Recognition of an exposed strand edge on TusB

The sulfurtransferase complex subunit TusB from Halomonas poses a mixed chemical problem. An exposed strand offers backbone groups for hydrogen bonding, a neighboring helix mingles acidic and nonpolar side chains, and the chain ends in two aromatic residues. A partner, here an 87-residue minibinder, must accommodate all three features on one surface.

Target sequence: MILHILNRAPASGPVASQALMAMKDEDTLLLIEDAVLAIMFPDWEGWQQLEGRIYLLEEDVRARGLENAVNHDACCCINVDAFVDLTERATQSVSWF

Starting binder sequence: NKRKIRKVLVLLDLKLHKIAKEIKDSGNNDLDKLQKLFEKEIEKVLEELKDFGVRVIVEKIPKEDGEVIIFTFEDEDGNIIDIAIPN

A model of the two together, with the target as the first chain:
């Protein structure tokens, strides 16, 4: 299992699509920074492709006032300690800038 | 131990994302400047982790309209543990 980390919103360029294309079936995605804005786009392809293998960094959700917009059936908010836990479970992590 | 290495690399990753955002928000998407700032922060982390044998390999891969820079982090056994791809 590879952990992919993305900081770009799907609408802001090609980086989100590039990450999705590189992901395998067992891989997980962590959204940080502006990438958490994906929760405002329910039609984003990543929701269907990853089927709940998506995490959001809670500090970035909070900083953007999005706590009440999170669909907890589709993703999970995590803190930095849980982020560290994910990297320990993964064989490697990949950061997309 | 492995958890300390992972925690340091997570904190580095979050810092690198902030640096990349600031450069791109300034409207000056200078890949050479981004690479130099990343290397500076990575060097600090390698000094912090010097007793754990963590290494970084920097690769520049040509593309049709430029190049891709890849930072690959390896543990002391040569296993890839983290990859950063500034864009």
């Amino acid at each position: 299992m590879i952990l992919h980390i993305l900081n770009r919103a799907p609408a802001s360029g090609p980086v989100a699509s590039q990450a999705l294309m590189a992901m395998k079936d067992e891989d997980t995605l962590l959204l940080i920074e502006d990438a958490v804005l994906a929760i405002m786009f329910p039609d984003w392809e990543g929701w269907q492709q990853l089927e709940g293998r998506i995490y959001l960094l809670e500090e970035d959700v909070r900083a953007r006032g999005l706590e009440n917009a999170v669909n907890h059936d589709a993703c999970c908010c995590i803190n930095v300690d849980a982020f560290v836990d994910l990297t320990e479970r993964a064989t490697q992590s990949v950061s997309w800038f | 131990n492995k958890r300390k290495i992972r925690k340091v690399l997570v904190l580095l990753d979050l810092k690198l994302h902030k640096i990349a955002k600031e450069i791109k928000d300034s409207g000056n998407n200078d890949l050479d400047k981004l690479q130099k700032l990343f290397e500076k922060e990575i060097e600090k982390v390698l000094e912090e982790l010097k007793d754990f044998g963590v290494r970084v390999i920097v690769e520049k891969i040509p593309k049709e309209d430029g190049e891709v820079i890849i930072f690959t982090f390896e543990d002391e056994d040569g296993n890839i543990i983290d990859i950063a791809i500034p864009n």

All structures and outcomes here are computed, and none comes from an assay. Each mutant is made from and compared with the template, the best design so far. At the start, the binder's first helix lies across the site and its third strand pairs with the target's exposed strand.

Where tryptophan stands in place of Leu14 and arginine in place of Ile83, the binder's predicted affinity slips. Helix position 14 leaves target Phe83 for target Glu33, Leu57, Glu59 and Val80. On the strand, Arg83 keeps its backbone pairing but trades contact with target Val94 for a hydrogen bond to target Gln92. Either lost nonpolar contact could be responsible.

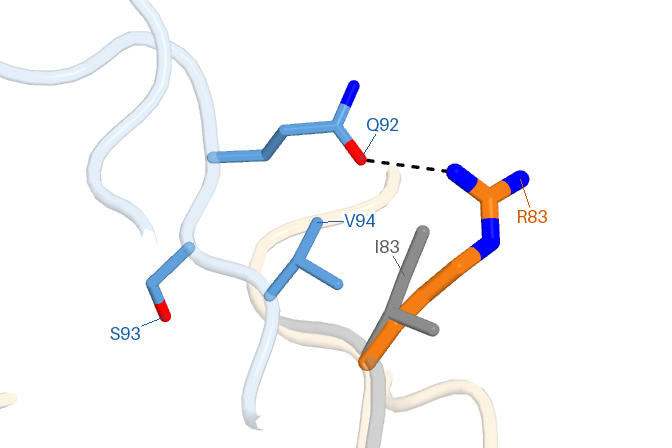
Arginine (orange) in place of binder Ile83 (gray), with target Gln92, Ser93 and Val94 (blue). In every panel, a dashed line is a polar contact in that particular model; the text counts only contacts that most of the models share.

In terms of predicted binding, tryptophan in place of Phe38 makes the binder inferior to the template. This second-helix position still meets target Phe97, but binder Leu16 loses that ring, and the strand gives up a backbone bond to target Ser93 and contact with target Val94. The larger indole may displace its neighbors.

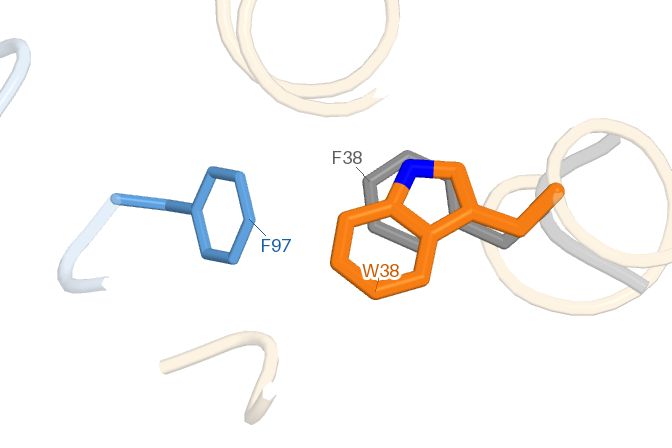
Tryptophan in place of binder Phe38, with target Phe97.

With methionine in place of Phe38 and valine in place of Ala84, the modelled hold is neither tighter nor looser. Both positions still touch target Phe97, Val84 also reaches target Ser95, and binder Ile85 adds a backbone bond to target Phe97. The added contacts bring no net benefit, and the template stays.

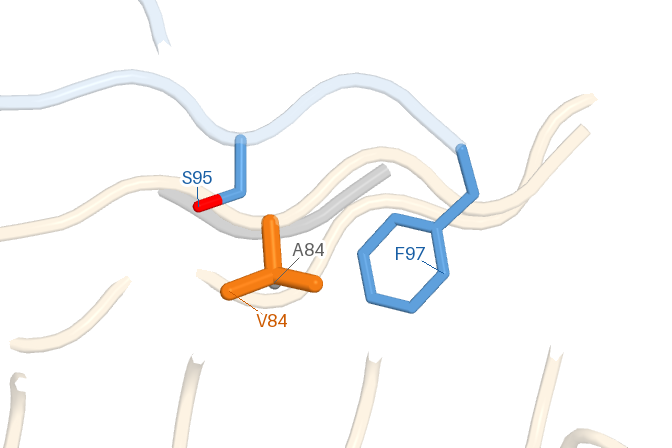
Valine in place of binder Ala84, with target Ser95 and Phe97.

Benchmarked against the template, the mutant with arginine in place of Lys24 and serine in place of Asp82 ranks about equally for predicted binding. Arg24, on the first helix, leaves a positive charge beside target Arg8. Ser82 bonds to target Gln92 and the backbone of target Ser93 as its neighbors lose their bonds to that serine, apparently an even exchange.

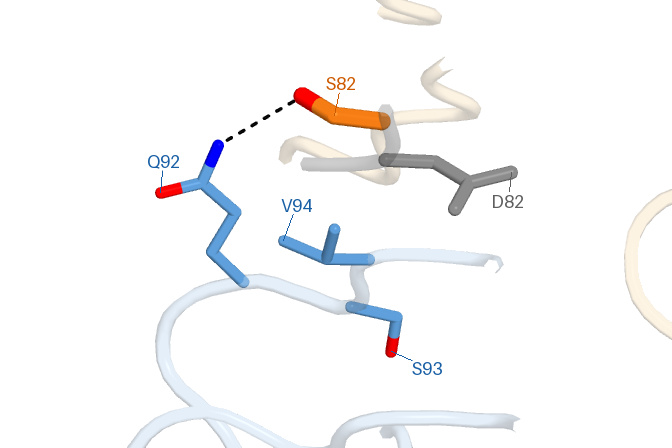
Serine in place of binder Asp82, with target Gln92, Ser93 and Val94.

Where leucine stands in place of Arg3 and aspartate in place of Asn87, computed affinity falls. Leu3, near the start of the first helix, cannot form arginine's salt bridges with target Asp85 and Glu88. At the binder's tail, Asp87 loses what little contact asparagine has. Either mutation may contribute.

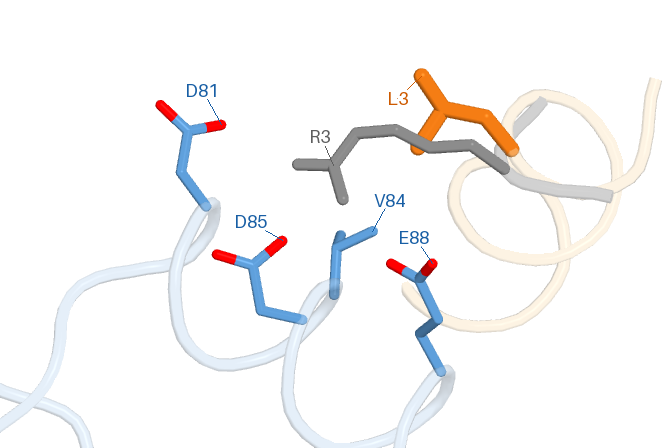
Leucine in place of binder Arg3, with target Asp81, Val84, Asp85 and Glu88.

For binding the target, leucine in place of Ala84 is predicted to make the binder superior to the template. Position 84 still rests against target Phe97, while neighboring Ile85 gains contact with target Trp96 and a backbone bond to target Phe97. The valine mutant shows those additions too, so leucine's own fit against the ring may be what matters. This mutant becomes the template.

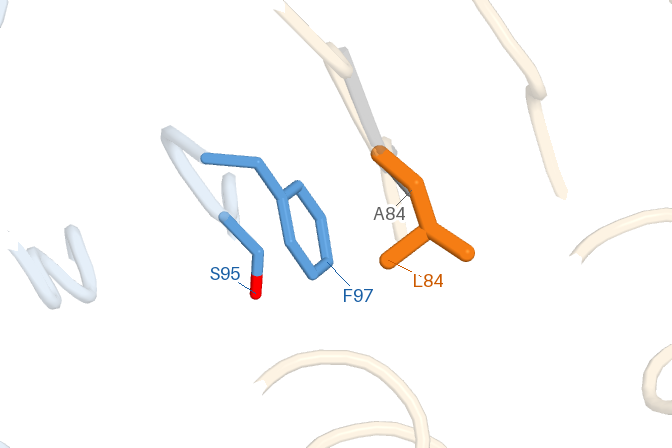
Leucine in place of binder Ala84, with target Ser95 and Phe97.

With phenylalanine in place of His17 and serine in place of Ala20, both on the first helix, the modelled hold is tighter. Histidine hydrogen-bonds to target Asn7 and touches target Ile32 and Phe97. Phenylalanine keeps these neighbors and adds target Ile5, Leu6, Ser95 and Trp96, while Ser20 settles against target Phe97. A better-filled pocket is a plausible cause, though the two mutations are not separated. Both enter the template.

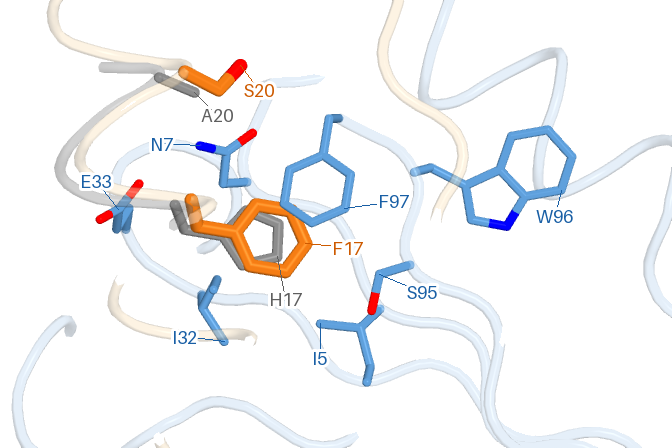
Phenylalanine and serine in place of binder His17 and Ala20, with target Ile5, Asn7, Ile32, Trp96 and Phe97.

Set against this template, the mutant with tyrosine in place of Phe17 ranks lower for predicted binding. Its hydroxyl bonds to the backbone of target Ile5 and Trp96, but contact with target Leu6 and a backbone bond to target Asn7 disappear. Burying a hydroxyl takes room and strips away water, costs the new bonds may not repay.

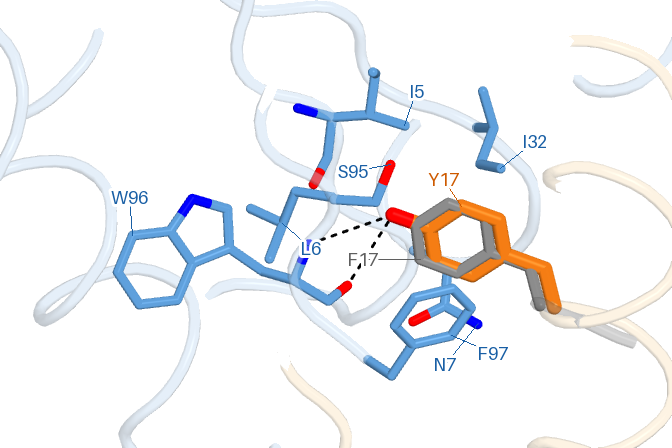
Tyrosine in place of binder Phe17, with target Ile5, Leu6, Asn7, Trp96 and Phe97.

Where alanine stands in place of Val10, expected affinity is preserved. The smaller helix residue loses target Thr87 but still meets target Phe83 and Val84, and binder Arg6 gains bonds to the target backbone. Valine's branching seems dispensable, though the template retains it.

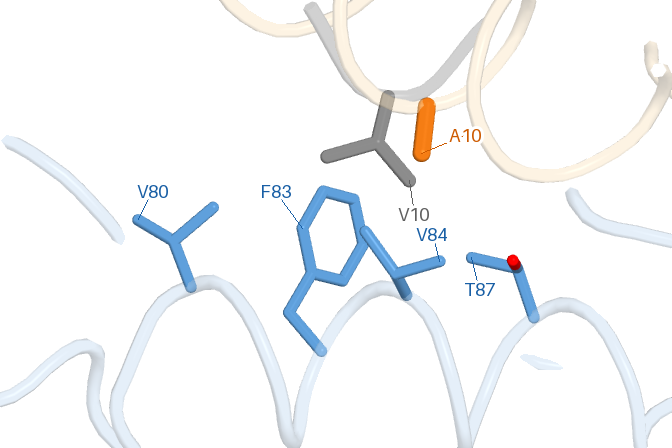
Alanine in place of binder Val10, with target Val80, Phe83, Val84 and Thr87.

In terms of computed binding, lysine in place of Arg6 leaves the binder on par with the template. Both long, cationic side chains reach from the helix to target Thr87 and Glu88 and bond to the threonine's backbone, so they appear interchangeable. Arg6 stays.

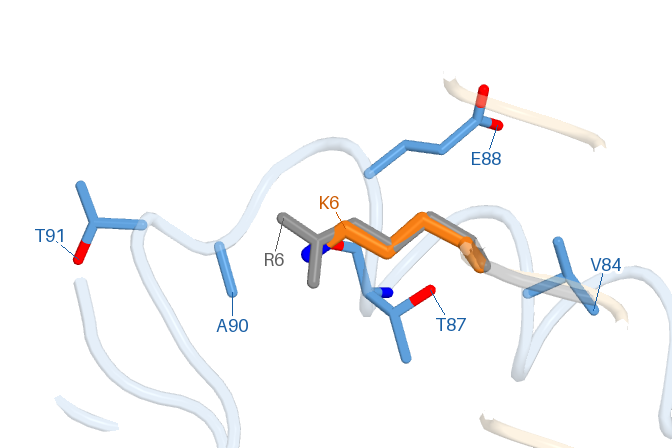
Lysine in place of binder Arg6, with target Val84, Thr87 and Glu88.

With tyrosine in place of Asp82 and glutamine in place of Asn87, the predicted hold tightens. Tyr82 lies against target Ser93 instead of hydrogen-bonding to it. The longer amide of Gln87 turns a glancing contact into a hydrogen bond with target Gln18, and binder Pro86 now meets target Phe97. Either mutation could supply the gain, and both are carried forward.

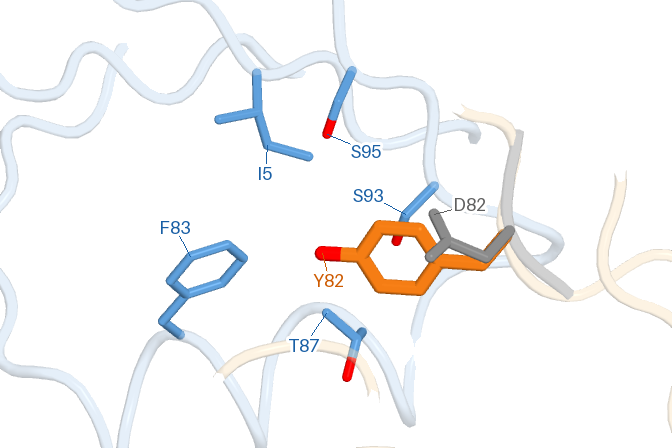
Tyrosine in place of binder Asp82, with target Phe83, Thr87, Ser93 and Ser95.

Compared with the template, the mutant with methionine in place of Phe38 and tyrosine in place of Gln87 ranks lower for modelled binding. Met38 still touches target Phe97, and Tyr87 keeps the bond to target Gln18 while adding target Val15, Trp96 and Phe97. Binder Pro86 loses target Phe97, but the contacts do not readily explain the decline.

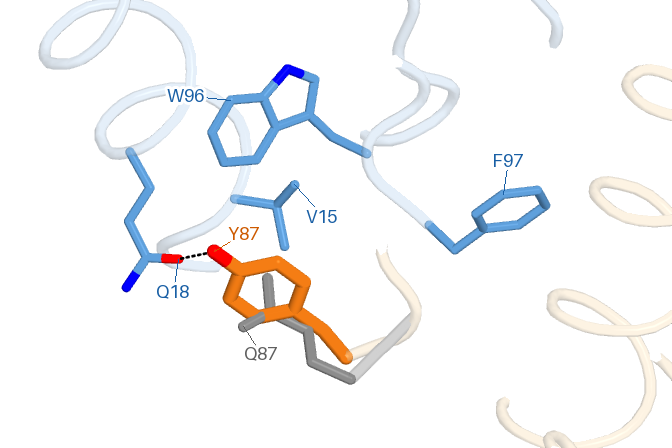
Tyrosine in place of binder Gln87, with target Val15, Gln18, Trp96 and Phe97.

Where leucine stands in place of Asp13 and glutamine in place of Ile81, predicted affinity drops steeply. The helix loses its hydrogen bond to target Ser95, and Leu13 only grazes that region. Gln81 keeps its strand pairing and adds a bond to target Gln92. The lost polar anchor may be the cause, although removing a nonpolar strand residue could also unsettle the binder.

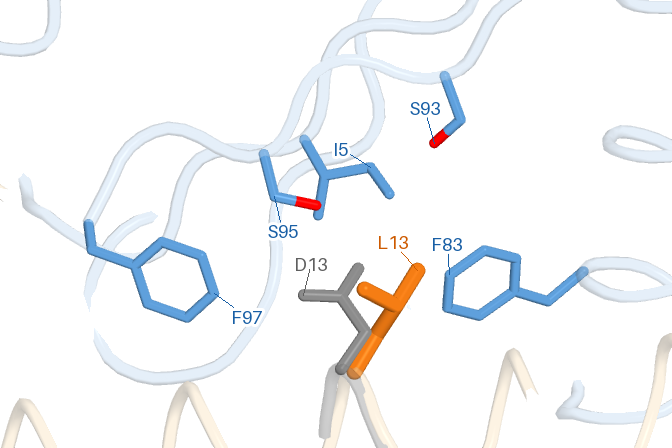
Leucine in place of binder Asp13, with target Ile5, Phe83 and Ser95.

As a partner for the target, the binder with alanine in place of Lys24 and serine in place of Ile85 is predicted to be far inferior to the template. Ser85 gives up contact with target Val94 and Trp96 and backbone bonds to target Ser95 and Phe97. Ala24 loses lysine's bond to the backbone of target Phe97. The earlier Arg24 mutant loses that bond without penalty, which points tentatively to a frayed strand.

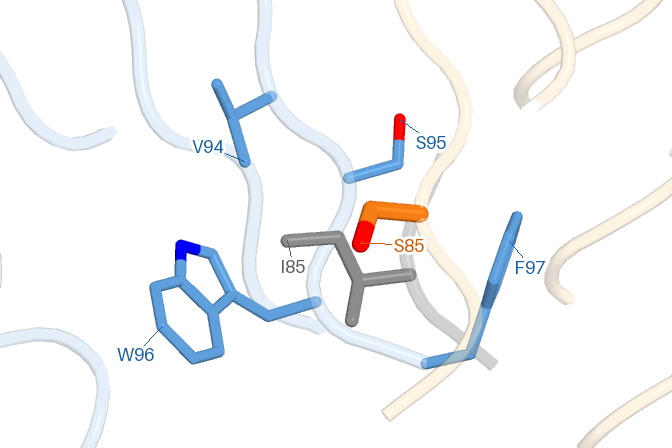
Serine in place of binder Ile85, with target Val94, Ser95, Trp96 and Phe97.

With lysine in place of Arg6 and glutamine in place of Phe17, the computed hold is looser. Lys6 reproduces arginine's contacts. Gln17 hydrogen-bonds to target Asn7 and Ser95 but no longer reaches target Ile5, Leu6 or Trp96. Since Lys6 alone is neutral in an earlier template, the missing ring is the likelier cause.

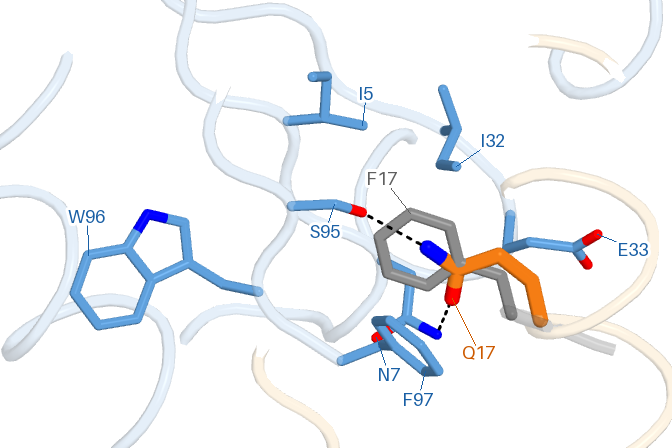
Glutamine in place of binder Phe17, with target Ile5, Asn7, Ile32, Ser95 and Phe97.

Benchmarked against the template, the mutant with asparagine in place of both Arg3 and Gln87 ranks about equally for predicted binding. Asn3 exchanges the salt bridges for a hydrogen bond to target Glu88, and Asn87 loses the bond to target Gln18. Neither lost interaction seems essential, which hints that Tyr82 supplies the earlier gain. The template is unchanged.

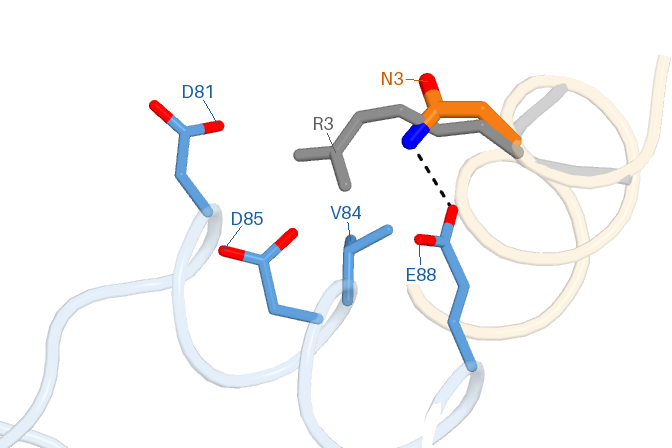
Asparagine in place of binder Arg3, with target Asp81, Val84, Asp85 and Glu88.

Where lysine stands in place of Ser20, expected affinity slips. Serine only brushes target Phe97 in this template, whereas lysine bonds to its backbone and brings a positive charge near target Arg8. Binder Lys24 loses its own bond to that backbone, and binder Lys21 its salt bridge with target Asp34. Crowding of like charges probably outweighs the new bond.

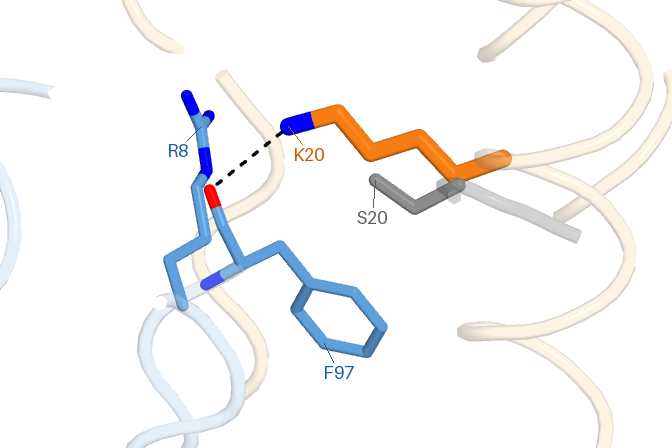
Lysine in place of binder Ser20, with target Arg8 and Phe97.

The best design carries Phe17, Ser20, Tyr82, Leu84 and Gln87, and is predicted to bind far better than the starting binder.

Its sequence: NKRKIRKVLVLLDLKLFKISKEIKDSGNNDLDKLQKLFEKEIEKVLEELKDFGVRVIVEKIPKEDGEVIIFTFEDEDGNIIYILIPQ

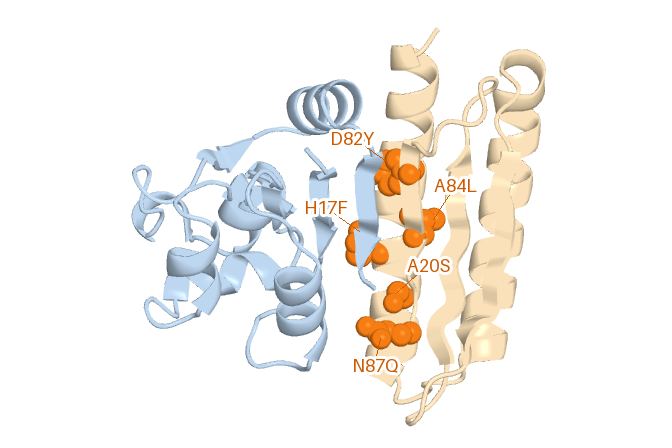
The whole final complex, with the target pale blue, the binder pale orange and side chains that differ from the start as orange spheres.

The predictions favor a binder whose strand pairs through positions 81, 83 and 85 with the backbone of target Ser93, Ser95 and Phe97. Isoleucine suits all three positions. Every mutant with a polar residue at one of them fares worse, though each also carries a second mutation. Around target Phe97, the models favor leucine at binder position 84 and phenylalanine over tryptophan at 38. Tyrosine at 82 and glutamine at 87 are favored as a pair.

On the binder's helix, the predictions favor a plain phenyl ring at 17, in the pocket lined by target Ile5, Ile32 and Trp96, over side chains that bring hydrogen bonds there. Aspartate at 13 and leucine at 14 appear worth keeping. Positions 3, 6 and 10 are more forgiving, accepting a polar, a cationic and a small nonpolar residue respectively. Added positive charge at position 20, beside target Arg8, is best avoided.